Target, an inhibitor of the KinA pathway to sporulation (a predicted exonuclease) from Thermoactinomycetaceae: MKNLMVLDVKTTCYALGQAPADFIPEIIRIQAIILHTDRMRILEKYHCHIQPTIFPRLSPFCTEFTHIRQQEVDRGIPYQEAMKSISKLTTQYQTIPAFWGYYGHLQLVRQCKRLQVLLPIPKRFITIKHNYSKFYRLEYMKKLGHVLQYHGLESSVPPTDPIADAKKVAKIISILLEEGWEHRYLK

Starting antibody Fv: VH: EVQLVESGGGLVQPGGSLRLSCAASGFTSSSPRVHWVRQAPGKGLEWVASIYRRSGLASYADSVKGRFTISADTSKNTAYLQMNSLRAEDTAVYYCARREKPRGPKDPSRALPYWGQGTLVTVSS VL: DIQMTQSPSSLSASVGDRVTITCRASQSIYDFLAWYQQKPGSAPSLLIYSASRLQSGVPSRFSGSRSGTDFTLTISSLQPEDFATYYCQQSRIFAPWTFGQGTKVEIK

In silico complex, binder last:
């Protein structure tokens, strides 16, 4: 019976085809929820904004898509400080990381490598989107909000909530566990 | 012997409230989800609400959102449906229903083998 | 939302007849469909789950089949106790749970 760290990251981004040729996505918000999988309880919530250094001005698309304002990233903490906070949670709760899809994990690994910062989570992780699709035998991968609708759980979390997506993924994990989903990392 | 027993139905005026109970007994394993399904006189079956007992995650039909609240007390193996602001169209027999246990990923069926006998709610002046 | 369209809404038949009832899903639900029988004054009773699997204690004259999004309940030789209302229900995932409108099977 393990604790999960449900992680979501938001990065700098542009609309399709509008990114500069030398664009590098940078993490500007990290969300973490510590979920006790046996008791079905959230033990801790964490989020922070991170100041981008290579592309410090958010595109209008990024602001609209992420609901993160320029002011919030301007007041963000350095990347290394955010990673120390995540590492502390990983150690304190002995967590296995869980992401909705692969993108968040990929960007975390890439930015840690680029900045020579130790990855603050175990290498092994769980992608919930894949596990959900497999459990319910879905033909197409569903968007996060659509999955909640399938279970009659309206998205009551406002999009401006800084941990909205991590909360949604945590609900989906709780549904999976209650419906009899098993994963080898949670034995 | 597995049983679901509904109680709390009765006659109530429009705008009134009732609380239904669904007591479960004889189950060898815990079902994660409890459902309320209603049937108006001479009509078909309509799902009303459900709850995941462990997490407390609840869902509601549009026709009852904001008026009905489902809850569960795992220590009593009982689920509740609090019905407020009742209307004439809420007149129905209310059933609770459950499955026995999750079968895991190889058998994701959500069919309902266990139903109570139902409790009648009549909303009339 | 997944809608379940059930037909016919009623039928009349004699003891010994073969009876078929159909249910169509508005989108793919694979084999996650259940059939219920309801007699007057009683709760629904599960007959078939996963489109074609008989629930324990259900007579073998009942069968279910799937072709794409079309599902059929068949009673091979109607018995007096089979005069009832039948409902299909999609059982893949919630929200909202959807039942067909029902098929009443009456004595001719």
């Amino acid at each position: 019976m393990k604790n999960l760290m449900v992680l979501d990251v938001k990065t700098t981004c542009y609309a399709l085809g509008q990114a500069p040729a030398d664009f590098i996505p940078e993490i500007i918000r990290i969300q973490a929820i510590i979920l006790h999988t046996d008791r079905m309880r959230i033990l801790e919530k964490y989020h922070c904004h991170i100041q981008p250094t290579i592309f410090p001005r958010l595109s209008p698309f990024c602001t609209e898509f992420t609901h993160i304002r320029q002011q919030e990233v301007d007041r963000g903490i350095p990347y290394q400080e955010a990673m120390k906070s995540i590492s502390k949670l990983t150690t304190q709760y002995q967590t296995i990381p869980a992401f909705w899809g692969y993108y968040g994990h990929l960007q975390l690994v890439r930015q840690c490598k680029r900045l020579q910062v130790l990855l603050p989570i175990p290498k092994r992780f769980i992608t919930i989107k894949h596990n959900y699709s497999k459990f319910y035998r879905l033909e197409y991968m569903k968007k996060l909000g659509h999955v909640l609708q399938y279970h009659g759980l309206e998205s009551s979390v406002p999009p401006t909530d800084p941990i909205a997506d991590a909360k949604k993924v945590a609900k989906i994990i709780s549904i999976l566990l209650e419906e009899g989903w098993e994963h080898r990392y949670l034995k | 012997e597995v049983q679901l027993v509904e109680s709390g139905g009765g006659l109530v005026q429009p705008g009134g409230s009732l609380r239904l109970s669904c007591a479960a007994s004889g189950f060898t394993s815990s079902s994660p989800r409890v459902h309320w399904v209603r049937q108006a006189p001479g009509k078909g079956l309509e799902w009303v609400a459900s709850i995941y007992r462990r997490s407390g995650l609840a869902s509601y039909a549009d026709s009852v959102k904001g008026r009905f609240t489902i809850s569960a007390d795992t220590s009593k193996n009982t689920a509740y449906l609090q019905m407020n602001s009742l209307r004439a169209e809420d007149t129905a027999v209310y059933y609770c229903a459950r499955r026995e246990k999750p079968r895991g990923p190889k058998d994701p069926s959500r069919a309902l083998p266990y139903w109570g006998q139902g409790t009648l709610v009549t909303v009339s002046s | 939302d997944i809608q379940m369209t059930q037909s016919p809404s009623s039928l009349s038949a004699s003891v010994g007849d073969r009876v078929t009832i159909t249910c169509r899903a508005s989108q793919s639900i694979y084999d996650f469909l259940a059939w219920y029988q309801q007699k007057p004054g009683s709760a629904p009773s599960l007959l078939i789950y996963s489109a074609s699997r008989l629930q324990s204690g259900v007579p073998s004259r009942f069968s279910g089949s799937r072709s794409g999004t079309d599902f059929t309940l068949t009673i091979s030789s109607l018995q007096p106790e089979d005069f009832a209302t039948y409902y299909c229900q999609q059982s893949r995932i919630f929200a909202p749970w959807t039942f067909g409108q029902g098929t009443k099977v009456e004595i001719k």

The site comprised target residues 132–139, 149–154 and 171–182, largely helical, together with Asp38 to Met40. The heavy chain (HC) initially lay around target Ile175, Glu178 and Glu179, and the light chain (LC) against target Arg137, Tyr150 and His151. Numbering is sequential along each chain, and residues without an HC or LC label belong to the target. All structures and binding effects were computed, not measured. Each trial modified the template, the best design up to that point.

## Trial 1

Carrying asparagine in place of HC Leu57 and proline in place of LC Phe32, the binder was predicted to be severely impaired relative to the template. The leucine, in CDR-H2, had rested against Leu153, Lys171 and Ile175, and the phenylalanine, in CDR-L1, against Arg137. The variant could not be placed reliably, so lost nonpolar packing was only a possible cause.

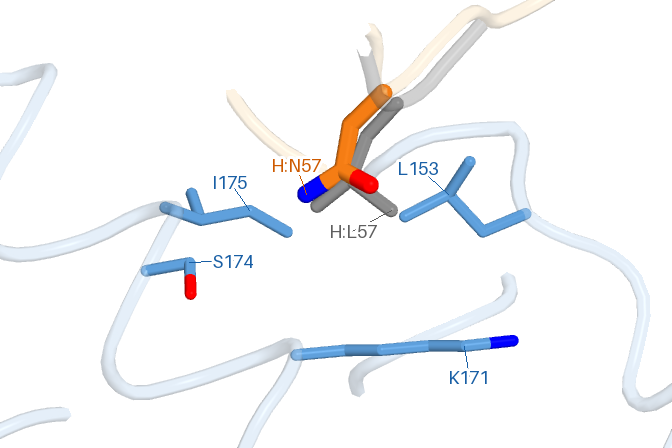
Asparagine in place of HC Leu57, overlaid on the template's pose near Leu153, Lys171 and Ile175, with the old side chain gray, the new one orange and target residues blue. The close-ups each come from a single predicted structure, whose polar contacts are dashed; a bond that most other predictions lack is treated as absent in the text.

## Trial 2

Versus the template, the variant with isoleucine in place of HC Pro105 was predicted to bind about equally well. This CDR-H3 proline had lain against Phe135, whereas isoleucine found no lasting partner, suggesting that the contact mattered little.

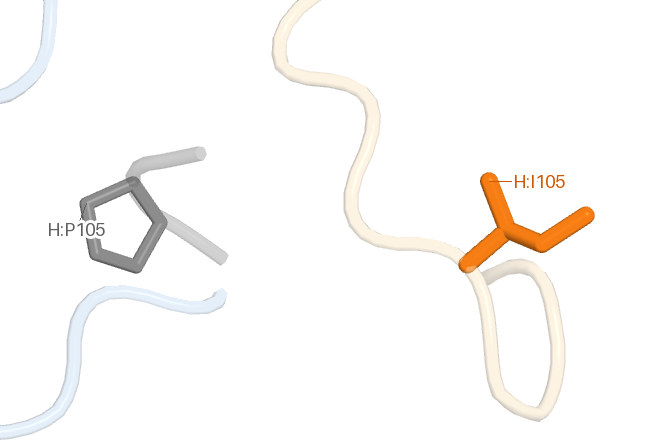
Isoleucine in place of HC Pro105, with the old binder overlaid on the new pose and no target residue close enough to draw.

## Trial 3

The binder was modified with tryptophan in place of HC Tyr52 and glycine in place of HC Arg54, and its predicted affinity fell. Tryptophan retained the tyrosine's contacts with Ile175 and Glu178 and a hydrogen bond to Glu179, but no longer packed against Glu179. Glycine kept the backbone hydrogen bond to Glu178 while losing the arginine's packing on Met40 and its bond to the Asp38 backbone. Either CDR-H2 change could have been responsible.

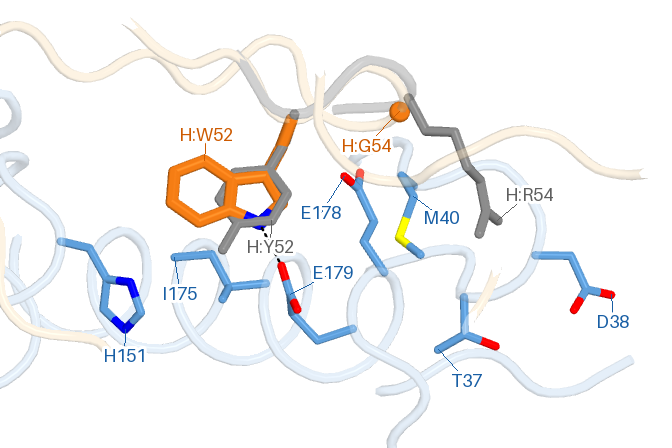
Tryptophan in place of HC Tyr52 and glycine in place of HC Arg54, near Asp38, Met40, Ile175, Glu178 and Glu179.

## Trial 4

With asparagine in place of LC Phe32, glutamine in place of LC Arg92 and arginine in place of LC Phe94, predicted binding stayed roughly level. LC Asn32 gave up the packing on Arg137. In CDR-L3, position 92 traded glancing contacts with Tyr136, Arg137 and Leu138 for one with Tyr150, and position 94 shifted from His151 to Tyr150. LC Tyr30 also ceased packing on Glu139. This edge appeared tolerant at this stage, although opposing effects may have cancelled.

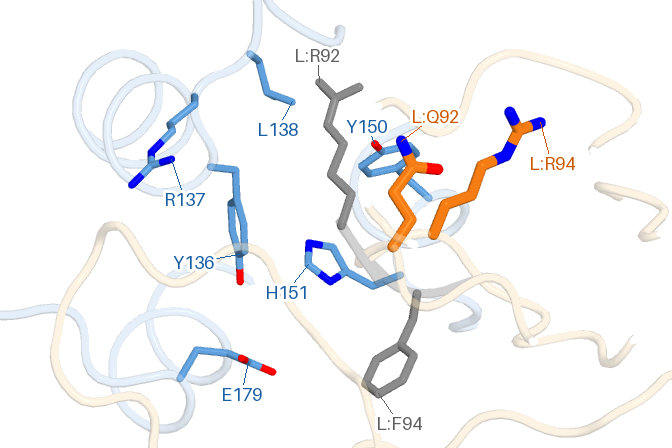
Arginine in place of LC Phe94 and glutamine in place of LC Arg92, near Tyr136, Arg137, Tyr150 and His151.

## Trial 5

Glutamine in place of HC Pro32 left the modelled hold on the target much as it was. The CDR-H1 proline's contact with Glu178 disappeared, as did the salt bridge from HC Arg99 to Glu179. Neither seemed indispensable in this template.

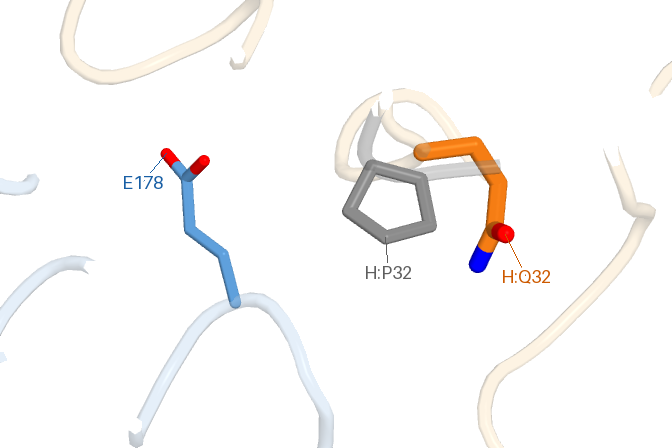
Glutamine in place of HC Pro32, with Glu178.

## Trial 6

Introduced into CDR-L3, serine in place of LC Ala95 was essentially neutral for predicted binding. The backbone-to-backbone hydrogen bond with Tyr150 persisted, as might be expected of a bond that needs no side chain. An added contact with His151 brought no evident benefit.

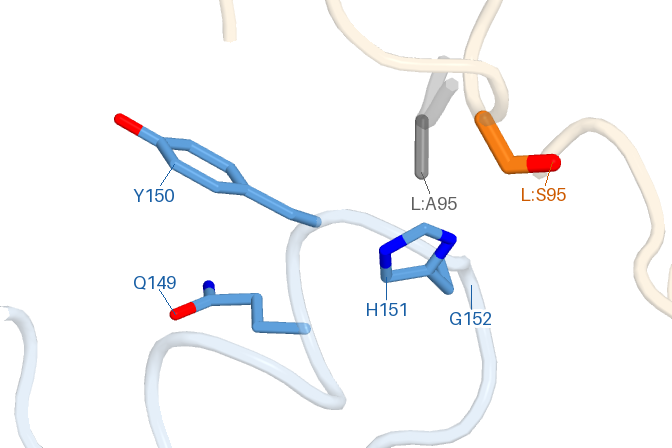
Serine in place of LC Ala95, near Tyr150 and His151.

## Trial 7

Carrying threonine in place of HC Ser55, methionine in place of HC Leu57 and aspartate in place of LC Ser28, the binder was greatly weakened in the prediction. HC Ser55 had hydrogen-bonded to Glu178 through both backbone and side chain; threonine lost both bonds and leaned on Met40. Methionine kept Lys171 but lost Leu153 and Ile175. The aspartate put negative charge beside Glu139, which LC Ser28 had only grazed. Each was a plausible liability, but none was isolated.

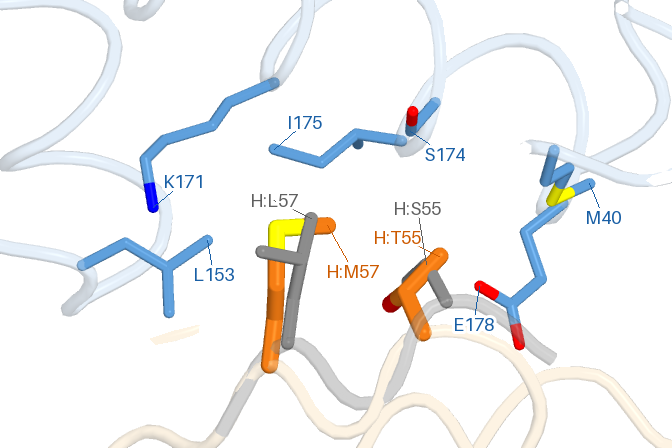
Methionine in place of HC Leu57 and threonine in place of HC Ser55, near Met40, Leu153, Lys171, Ile175 and Glu178.

## Trial 8

Versus the template, the variant with lysine in place of HC Arg54 was predicted to bind better. Lysine preserved the positive charge, the packing on Met40 and the backbone bond to Glu178. The bond to the Asp38 backbone was lost, as was the packing of LC Tyr30 on Glu139, so the contacts did not explain the gain. The change was carried forward.

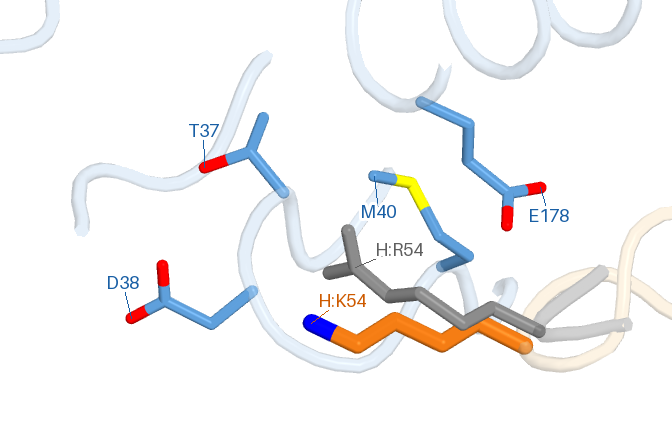
Lysine in place of HC Arg54, near Asp38, Met40 and Glu178.

## Trial 9

The binder received leucine in place of HC Arg53, glycine in place of HC Lys106 and leucine in place of LC Trp97, and its predicted affinity rose. HC position 53 still only brushed Glu178, and LC position 97 had no consistent partner before or after. HC Lys106 had skirted Arg137, whereas glycine formed a backbone-to-backbone hydrogen bond with Phe135. Removing a like charge and freeing the CDR-H3 backbone may have helped, although no single change could be credited.

Elsewhere, HC Arg33 and HC Tyr52 gained hydrogen bonds to His151, and HC Lys54 packed on Glu178. HC Pro102 left Glu179, and LC Tyr30 lost its bond to the Arg137 backbone. All three changes entered the template.

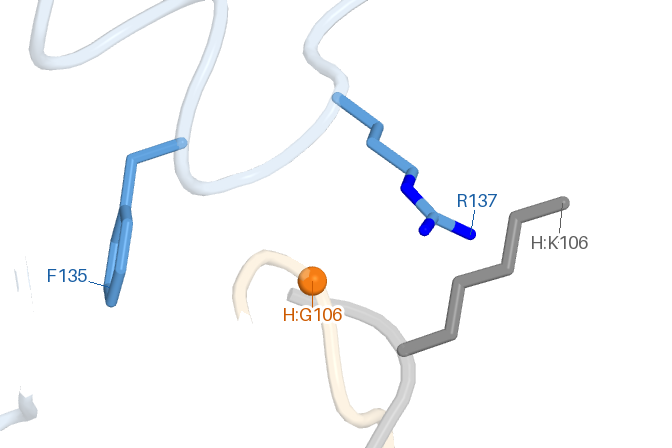
Glycine in place of HC Lys106, near Phe135 and Arg137, with the old binder overlaid on the new pose.

## Trial 10

With arginine in place of HC Gly104 and glycine in place of LC Ile93, predicted binding went up. Neither residue at HC position 104 engaged the target consistently, and LC Gly93 exchanged the isoleucine's packing on Tyr150 for a faint contact with His151. Any benefit was probably indirect, perhaps through loop rearrangement. HC Ser55, HC Pro105 and HC Arg110 gained packing on Met40, Glu182 and Glu179, respectively, while both recent hydrogen bonds to His151 and the contact of HC Leu57 with Leu153 were lost. Both changes were retained.

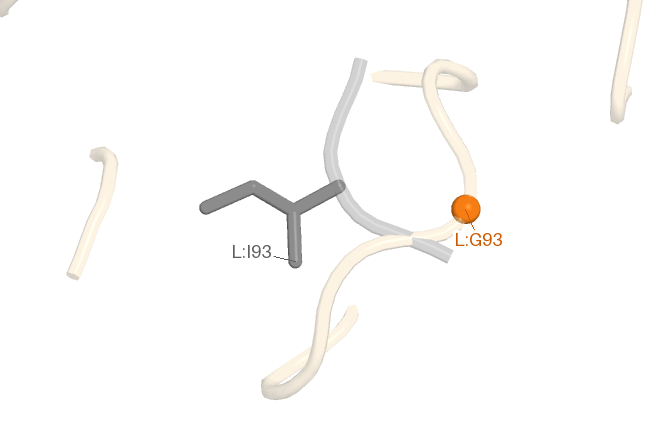
Glycine in place of LC Ile93, with the old binder overlaid on the new pose and no target residue close enough to draw.

## Trial 11

Asparagine in place of HC Ser55 left the modelled hold on the target far looser. Asparagine kept both hydrogen bonds to Glu178 and added packing and a hydrogen bond at Ser174, but lost Met40. LC Tyr30 regained Glu139, while HC Pro105 left Glu182 and HC Arg110 lost its packing and salt bridge with Glu179. The larger side chain may have displaced the binder enough to disturb CDR-H3.

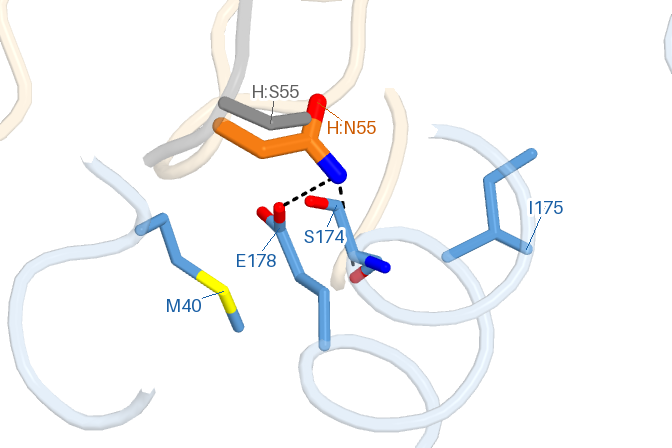
Asparagine in place of HC Ser55, near Met40, Ser174 and Glu178.

## Trial 12

Introduced together, leucine in place of HC Ser55, leucine in place of HC Ala58 and isoleucine in place of LC Phe94 were a major setback for predicted binding. In the template, the serine bonded to Glu178, the alanine just reached Leu153, and the phenylalanine lay among Tyr136, Leu138, Tyr150 and His151. No dependable pose emerged. The result was consistent with limited room at HC position 55, but the other changes could have contributed.

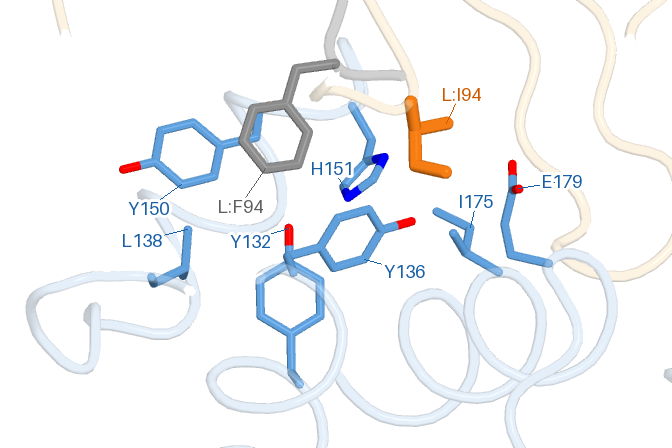
Isoleucine in place of LC Phe94, overlaid on the template's pose near Tyr136, Leu138, Tyr150 and His151.

## Trial 13

Carrying isoleucine in place of HC Tyr52, asparagine in place of HC Ser59 and tryptophan in place of HC Arg110, the binder was predicted to be heavily impaired. The serine had touched Gly152, while the tyrosine and arginine had supplied a hydrogen bond and a salt bridge to Glu179. The variant's placement was uncertain, but removing two partners of that carboxylate offered a plausible explanation.

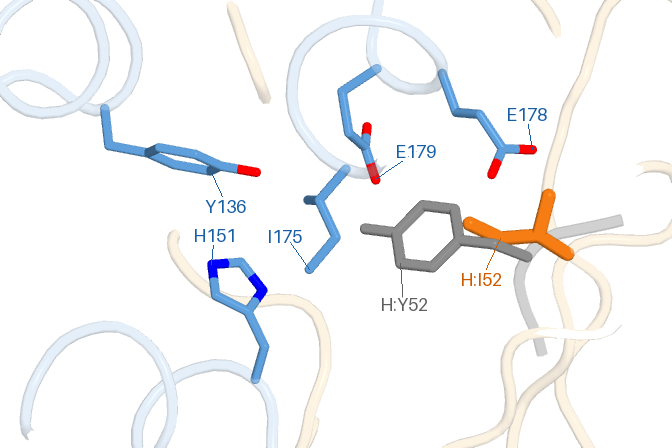
Isoleucine in place of HC Tyr52, overlaid on the template's pose near Ile175, Glu178 and Glu179.

## Trial 14

Versus the template, the variant with glutamine in place of LC Arg92 and valine in place of LC Phe94 was predicted to bind worse. The arginine had hydrogen-bonded to the backbones of Tyr136 and Arg137; glutamine merely grazed Tyr136. Valine reached only Tyr150, losing Tyr136, Leu138 and His151, although HC Arg110 gained contact with Phe135. Both LC positions were more engaged than in trial 4, which may explain why replacing them now carried a cost.

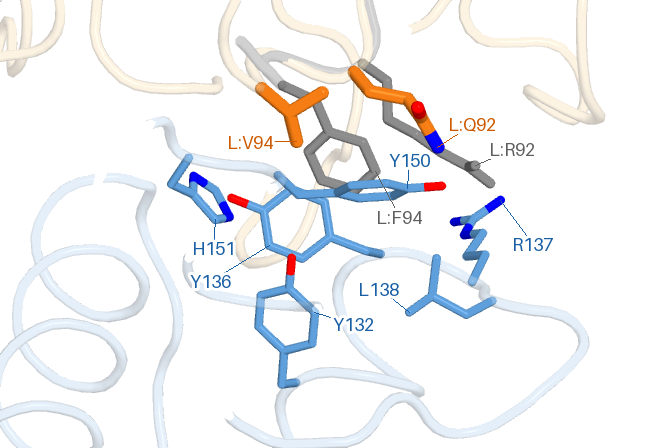
Valine in place of LC Phe94 and glutamine in place of LC Arg92, near Tyr136, Arg137, Leu138, Tyr150 and His151.

## Final design and site preferences

The best design, from trial 10, had the sequence: VH: EVQLVESGGGLVQPGGSLRLSCAASGFTSSSPRVHWVRQAPGKGLEWVASIYLKSGLASYADSVKGRFTISADTSKNTAYLQMNSLRAEDTAVYYCARREKPRRPGDPSRALPYWGQGTLVTVSS VL: DIQMTQSPSSLSASVGDRVTITCRASQSIYDFLAWYQQKPGSAPSLLIYSASRLQSGVPSRFSGSRSGTDFTLTISSLQPEDFATYYCQQSRGFAPLTFGQGTKVEIK

It carried HC Leu53, HC Lys54, HC Arg104, HC Gly106, LC Gly93 and LC Leu97. It was predicted to bind far better than the starting Fv, with a confidently modelled interface.

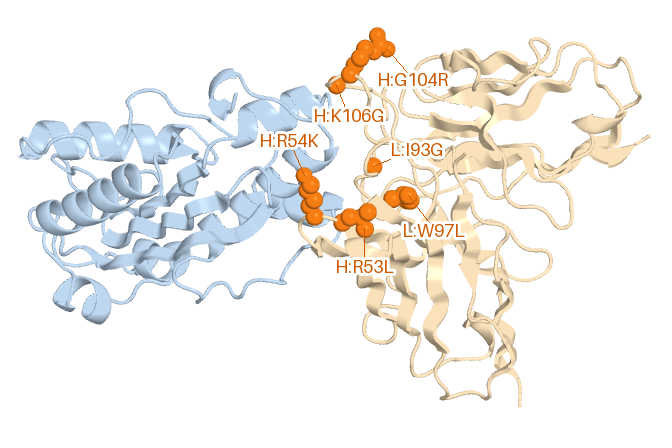
The final complex, with the target pale blue, the binder pale orange and side chains differing from the start as orange spheres.

Around Glu178 and Met40, the predictions favored a small hydrogen-bonding serine at HC position 55 and lysine over arginine at HC position 54. The best design met Glu179 with HC Tyr52, HC Arg99 and HC Arg110, and covered Ile175 and Lys171 with the nonpolar HC Leu57. On the other side, it placed the aromatic LC Phe94 among Tyr136, Leu138, Tyr150 and His151, with LC Arg92 donating hydrogen bonds to the target backbone.

The clearest change to avoid was enlarging HC Ser55. Evidence from combined changes also argued against replacing HC Tyr52 or HC Leu57, removing the charge of HC Arg110, shrinking LC Phe94, or placing an acidic residue beside Glu139.